Interviewer: What is the target?

Designer: A GH32 C-terminal domain-containing protein from Catenibacterium, possibly just one domain of it. The binder is a nanobody.

Interviewer: Here is the target: MIMAGWMGLSDIDYTNPTVEEGRQHAFTLFREITEHEGRLYQFPIEEYKSLREEKKEVQGTSLTMNTSSFECYITDLPQSFKLHLRGINMNYEDGLLTIDMNKSGSGRGVKHIKIPEINNITLFSDTSSLELFINDGAYAFTTRIYNNSDTIEIISNKEIDMTAYQLKAIDLEPAK

And the starting nanobody, numbered sequentially rather than by an antibody scheme: EVQLVESGGGLVQAGGSLRLSCVASGIDIDDDSMAWYRQPPGNERDWVATIDDDWEFEADSVKGRFTVSRDNAKNTLYLQMNSLEPEDTATYYCWDSFHGIWGQGTLVTVSS

Predicted starting complex, target first:
Amino acid sequence: MIMAGWMGLSDIDYTNPTVEEGRQHAFTLFREITEHEGRLYQFPIEEYKSLREEKKEVQGTSLTMNTSSFECYITDLPQSFKLHLRGINMNYEDGLLTIDMNKSGSGRGVKHIKIPEINNITLFSDTSSLELFINDGAYAFTTRIYNNSDTIEIISNKEIDMTAYQLKAIDLEPAK
Amino acid sequence: EVQLVESGGGLVQAGGSLRLSCVASGIDIDDDSMAWYRQPPGNERDWVATIDDDWEFEADSVKGRFTVSRDNAKNTLYLQMNSLEPEDTATYYCWDSFHGIWGQGTLVTVSS
């Protein structure tokens, strides 16, 4: 099953101000929905791998992308860590993930999610959104991004493994 | 014109302290996520510390020794560096996440 254009927006203040200007700046990724042992997983469809361009690998506390359009796969996450990118602050400790989205969009709050362990995180970033998939899609979050910086830093207070790809722009309305 | 200008670097003996400043002009850094990075000689740039509203965090290598802060009235970001070690020798850079701009850097040399 493939699903698009939902989820992350339903968790956000519905008065999103950027949509008003008559420009559609983002769609959520098409997601494959699978089931394993009674749990639903959401993860971007495999076809997005064809958009991958230059690869960057880092074992450390920061990674720089000179584009807002990228995918990043994070592993070797410790039992507690903090992550920051694009105005989103995440803290994981004692099986609790706290996501502070106050700077990614207007009127958004802090979310607290119980996740007994985090094994991996996959990030998909574009000009106006950030999508986050934890444990291969066992948890999925999407938020709108209102800054337009072309240089993005992914920051961790702990050493982690990051594998990132610059992505080609997705053009859902190609010229005829 | 928009710029970030770091200052306060210099030569210091191990165990000493320095306070770095990053003054912004042409932009207002109030409410921005701001960070300090450093580039040791011959190495890649490494993250040091970030301040973002109520979130302050530092790399483990500097935790307890370095403190990031800012004064919005002066449009200035600070890094207080205590108990300096020779491994802290680097050029230190200020970064503004919202505007995506870097400062020019200030050199810190820690001698043993």

Where is the site?

Designer: On a group of strands and their neighbouring loops. Every structure and outcome here is a computed prediction, unchecked by experiment.

Interviewer: Evaluate the effect of the binder replacements D31→W/F57→W/S97→H on affinity.

Designer: Predicted affinity decreases. The mutant puts larger, ring-bearing side chains in all three CDR loops, but neither it nor the starting design docks reliably, so contacts offer no explanation.

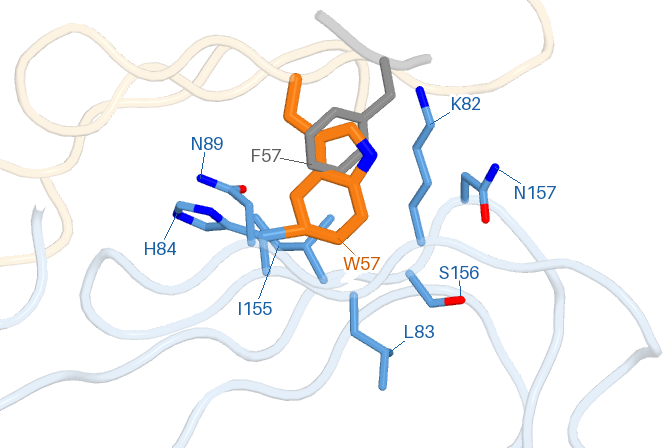
F57→W near target K82, H84 and I155, with the old side chain gray, the new one orange and target residues blue. Only one of the repeated predictions is pictured each time, with dashes for its possible hydrogen bonds; the text goes by what most predictions agree on, which may be fewer bonds.

Interviewer: Is binding preserved, improved or reduced following H99→N?

Designer: Improved, in the prediction. The binder now settles into a definite position, although N99 in CDR3 makes no consistent target contact, so the reason is unclear. This becomes the parent sequence, the best so far, against which mutants are compared.

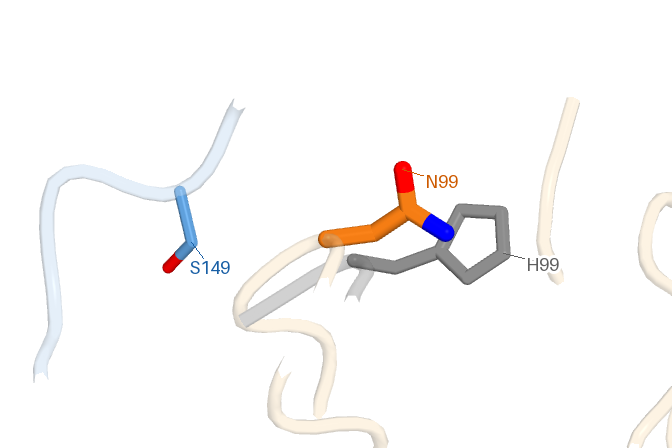
H99→N near target S149.

Interviewer: Tell me plainly whether W55→H helps or harms.

Designer: It harms predicted binding greatly. W55 in CDR2 lies against target K82, N89, M90 and N91, whereas the mutant has no dependable placement. Histidine's smaller, more polar ring probably cannot cover that patch.

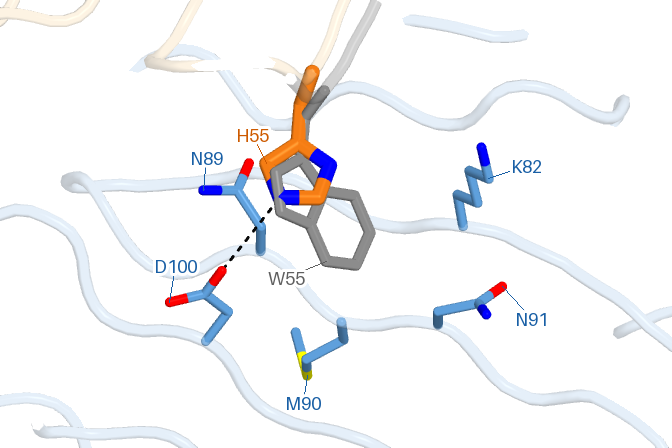
W55→H near target K82, N89, M90 and N91.

Interviewer: What does F57→N do to affinity?

Designer: Computed affinity falls sharply. F57, also in CDR2, rests against target K82, H84, I155 and N157. With asparagine the docking becomes uncertain, suggesting that a small amide cannot replace this nonpolar surface.

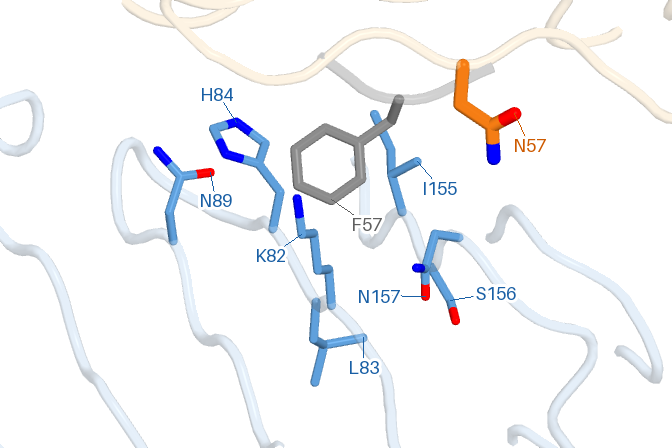
F57→N near target K82, H84, I155 and N157.

Interviewer: Does D32→Y/S97→Q/F98→N preserve, improve or reduce binding?

Designer: It reduces predicted binding. D32 in CDR1 only grazes target K103, and S97 in CDR3 grazes S149, while F98 lies against target Y146 and N147. The mutant cannot be placed reliably. Losing the ring may matter, but three simultaneous replacements leave that open.

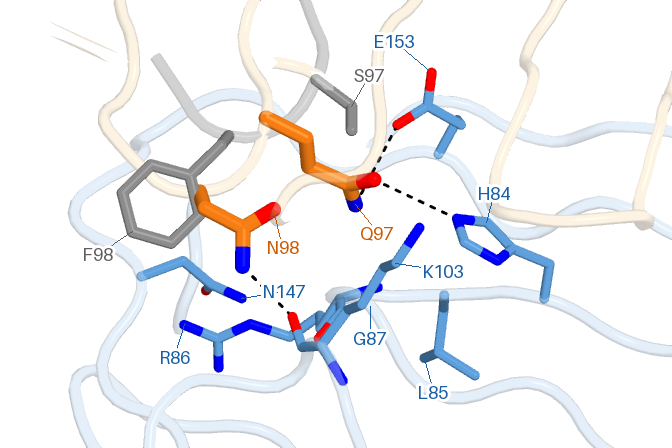
F98→N and S97→Q near target H84, N147 and E153.

Interviewer: Does D52→Q help or harm?

Designer: It does great harm in the model. D52 in CDR2 hydrogen-bonds to target N89 and sits against H84 and K103. Glutamine leaves no clear binding arrangement, perhaps because it is too long for this spot.

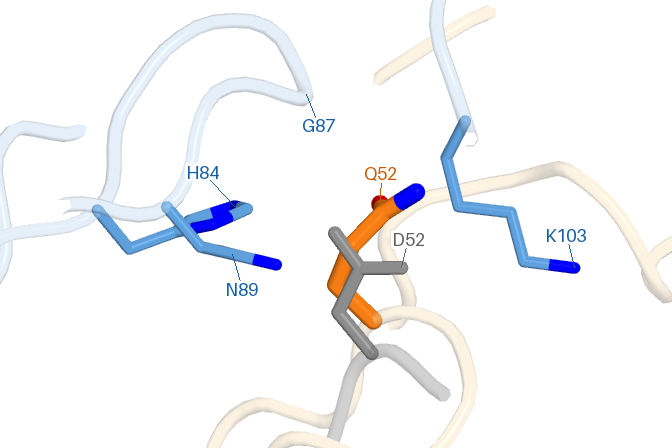
D52→Q near target H84, N89 and K103.

Interviewer: Evaluate D53→G/S97→R/F98→Y.

Designer: Predicted affinity drops steeply. The mutant removes the salt bridge from D53 in CDR2 to target K103 and alters the CDR3 residues beside target S149, Y146 and N147. Its placement is uncertain, and no single replacement can be blamed.

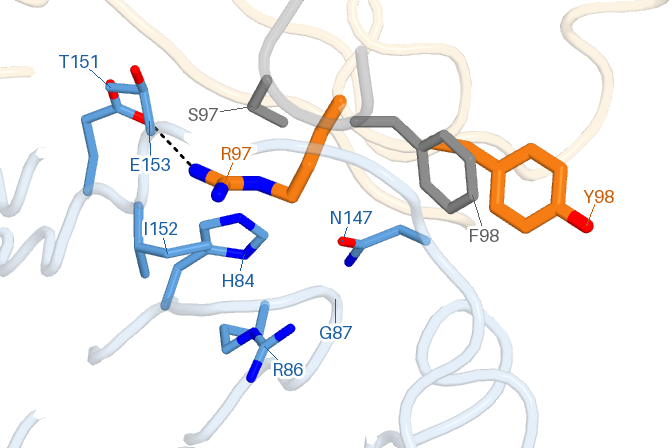
F98→Y and S97→R near target H84, N147 and E153.

Interviewer: How does binding fare after S33→L?

Designer: It is predicted to be reduced. S33 in CDR1 hydrogen-bonds to target H84, and the mutant has no settled position. Leucine lacks the hydroxyl and adds bulk; either could be responsible.

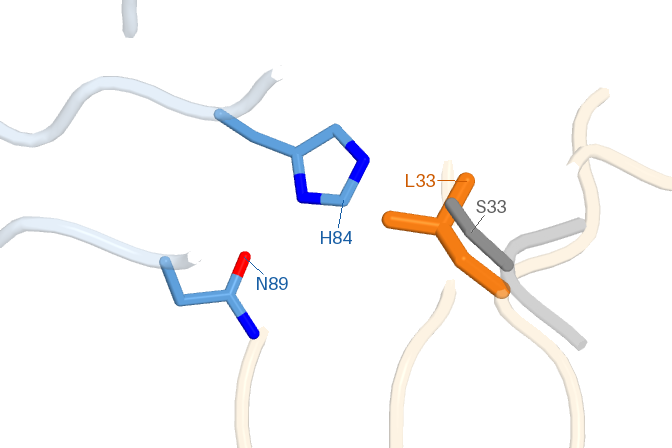
S33→L near target H84 and N89.

Interviewer: Is W95→R a help or a harm?

Designer: Neither, really, in the prediction. W95 in CDR3 leans on target T151. Arginine keeps that contact, hydrogen-bonds to target S149 and the T151 backbone, and forms a salt bridge with E153. Elsewhere, binder K63 reaches the target N157 backbone, while binder F98 loses target Y146. Extra polar bonds bring no clear gain, so the parent sequence keeps tryptophan.

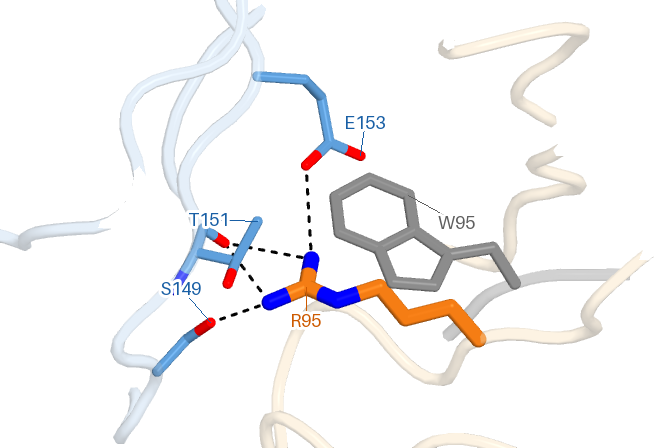
W95→R near target S149, T151 and E153.

Interviewer: What is the effect of D52→S on affinity?

Designer: Predicted affinity increases greatly. Serine keeps the hydrogen bond to target N89 but gives up aspartate's contacts with H84 and K103. The bond from binder S33 to target H84 and the salt bridge from binder D53 to target K103 also go. Lost contacts hardly explain a gain, but a small, neutral side chain may fit more comfortably. This is the new parent sequence.

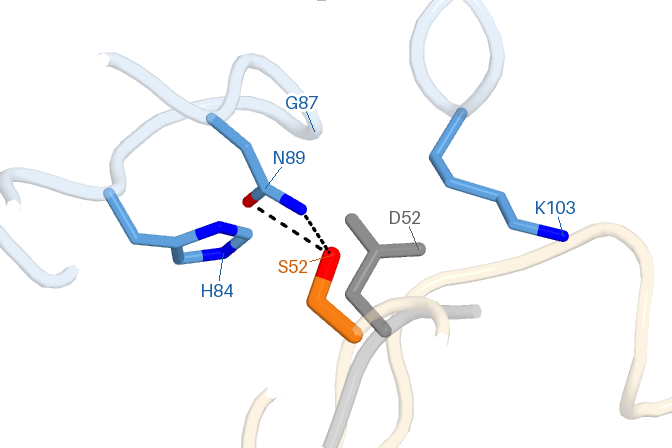
D52→S near target H84, N89 and K103.

Interviewer: Is binding preserved, improved or reduced with D30→N?

Designer: Preserved, by prediction. This CDR1 position hydrogen-bonds to target K103 through its own backbone in both versions, which probably explains the tolerance. D30 stays.

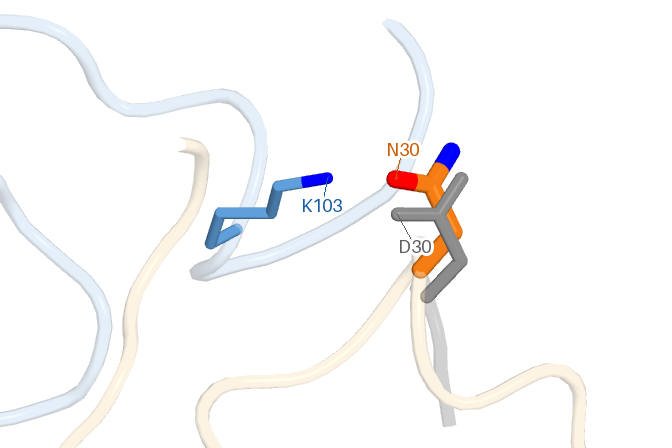
D30→N near target K103.

Interviewer: Plainly, does T50→P/S52→D/D53→A help or harm?

Designer: It harms modelled binding severely, and the binder shifts. In CDR2, position 50 loses target I155, position 53 loses K103, and position 52 trades its N89 bond for a K103 salt bridge. Binder W55 gains target H84, and W95 gains E153 and I155, but binder D30, Y37 and W47 lose contacts. The replacements' individual effects cannot be separated.

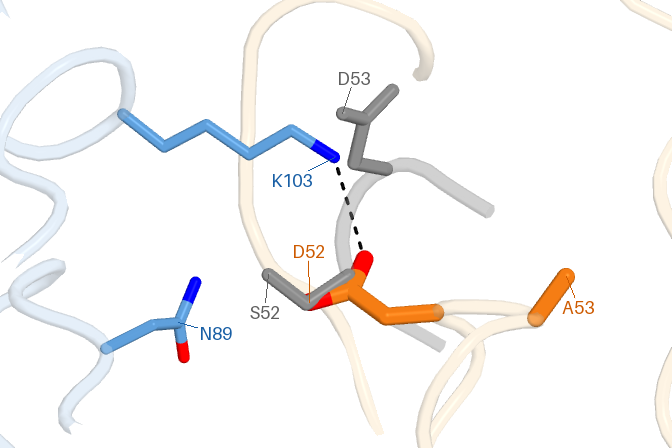
S52→D and D53→A near target N89 and K103, with the old binder laid onto the new pose.

Interviewer: Evaluate S52→H.

Designer: Computed affinity decreases greatly. Where serine bonds to target N89, histidine presses against H84, G87, N89 and N102 and bonds to the G87 backbone. Binder S33 regains target H84, but binder D30 and D53 lose target K103, and Y37 loses T151. As with glutamine, bulk here seems to disturb the wider fit.

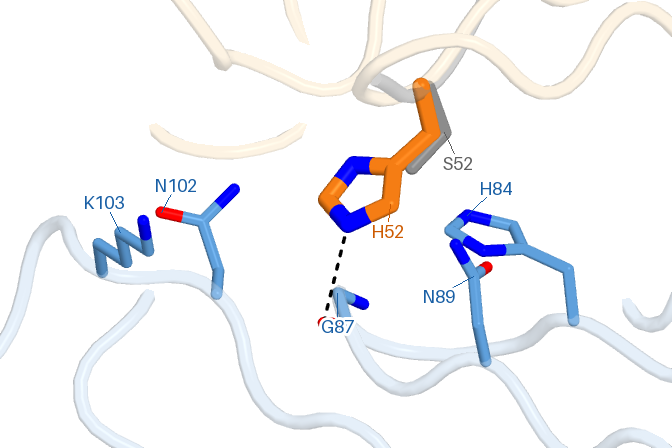
S52→H near target H84, G87, N89 and N102.

Interviewer: Does binding hold, rise or fall with W95→S?

Designer: It falls a long way in the prediction. Tryptophan's contact with target T151 gives way to uncertain docking. Since arginine is tolerated in the earlier mutant, this position probably needs size and reach more than an aromatic ring.

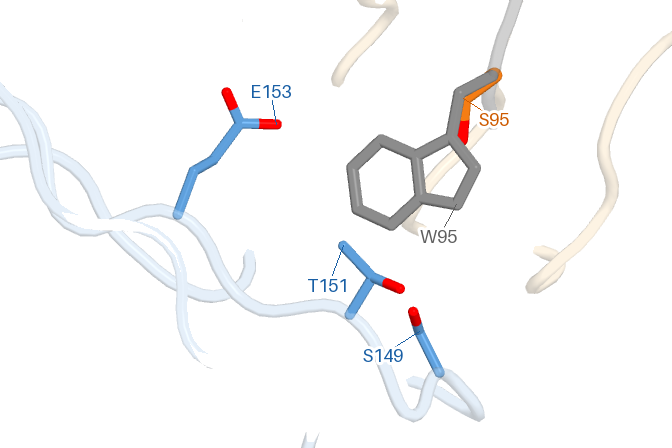
W95→S near target S149, T151 and E153, with the mutant laid onto the earlier design's pose.

Interviewer: Does D32→Y/S97→Q/F98→Y help or harm?

Designer: It helps predicted binding. Q97 hydrogen-bonds to target E153, where serine only skims N147 and S149. Y98 keeps phenylalanine's contacts with target S104, Y146 and N147 and its backbone bond to N148. Y32 brushes target G105 as well as K103, and binder D30 gains a salt bridge to K103. Credit belongs to the set, which enters the parent sequence. The earlier mutant with Y32 and Q97 differs at both 98 and 52, so it isolates nothing.

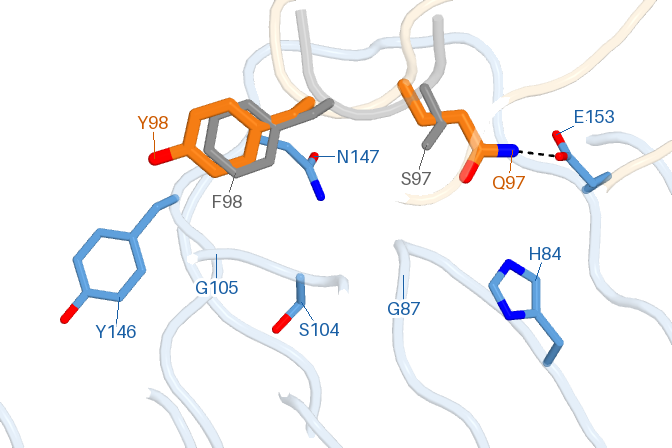
F98→Y and S97→Q near target S104, Y146, N147 and E153.

Interviewer: How does T50→D affect affinity?

Designer: Predicted affinity drops sharply. T50 now hydrogen-bonds to target E153 and touches I155, while the mutant docks unreliably. Aspartate probably repels the glutamate, and it lacks threonine's methyl group.

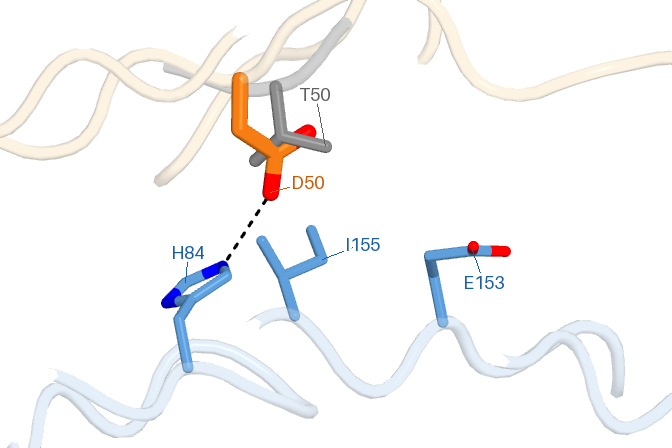
T50→D near target H84, E153 and I155.

Interviewer: Is binding preserved, improved or reduced following Y98→K?

Designer: Greatly reduced, in the model. Lysine keeps target N147 and the backbone bond to N148 but loses S104 and Y146, and binder T50 loses its bond to target E153. A flexible, charged chain seems a poor substitute for a broad ring.

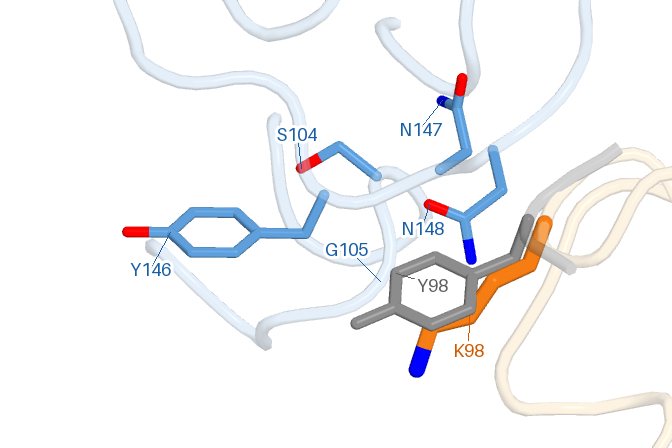
Y98→K near target S104, Y146, N147 and N148.

Interviewer: Tell me plainly whether T50→I helps or harms.

Designer: It harms predicted binding greatly. Isoleucine touches target E153 and I155 but cannot make threonine's hydrogen bond. Binder S52 also loses its backbone bond to target N89, and F57 loses S156. Together with aspartate, this suggests a need for a compact hydrogen-bond donor.

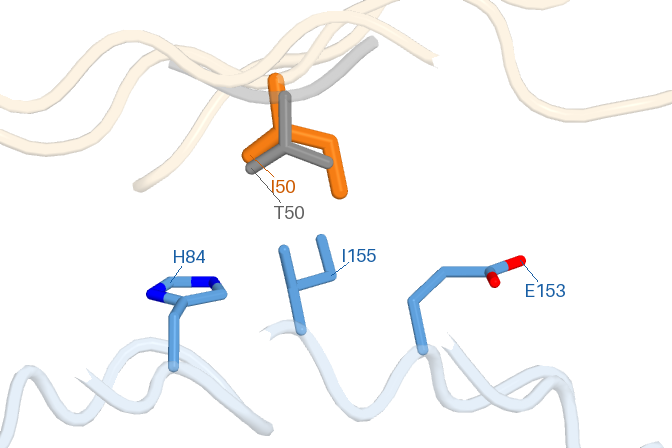
T50→I near target H84, E153 and I155.

Interviewer: Which design is best overall?

Designer: The one carrying D32→Y/D52→S/S97→Q/F98→Y/H99→N. It is predicted to bind far better than the start, with a confidently modelled interface.

Its sequence is: EVQLVESGGGLVQAGGSLRLSCVASGIDIDDYSMAWYRQPPGNERDWVATISDDWEFEADSVKGRFTVSRDNAKNTLYLQMNSLEPEDTATYYCWDQYNGIWGQGTLVTVSS

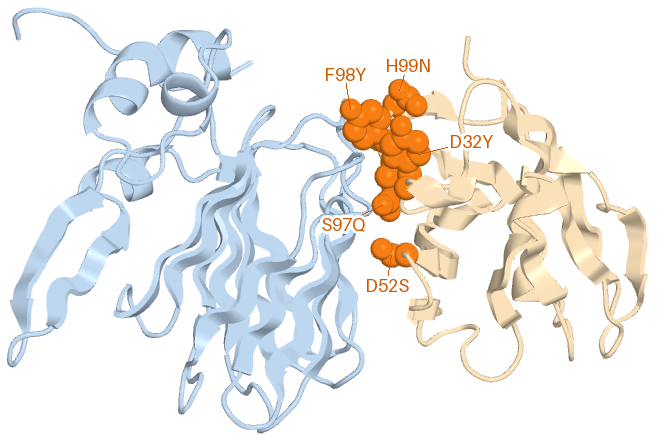
The final complex, with the target pale blue, the binder pale orange and side chains that differ from the start as orange spheres.

Interviewer: What does this target want from a binder?

Designer: The predictions favor aromatic surfaces with small polar residues between them. Binder W55 covers target K82 and N89 to N91, F57 covers target H84 and I155 to N157, and Y98 meets target S104, Y146 and N147. Position 95 favors a large side chain beside target T151, either tryptophan or arginine.

Small, neutral S52 suits target N89, while binder T50 and Q97 offer hydrogen bonds to target E153. CDR1 holds target K103, largely through backbone bonds. Framework Y37 and W47 add contacts around target E153, though neither is varied. Asparagine is favored over histidine at 99, for no evident reason.

The predictions argue against shrinking binder positions 55, 57 or 95, adding bulk at 33 or 52, placing lysine at 98, or swapping T50 for an acidic or purely nonpolar residue. More contacts alone do not make a better predicted binder.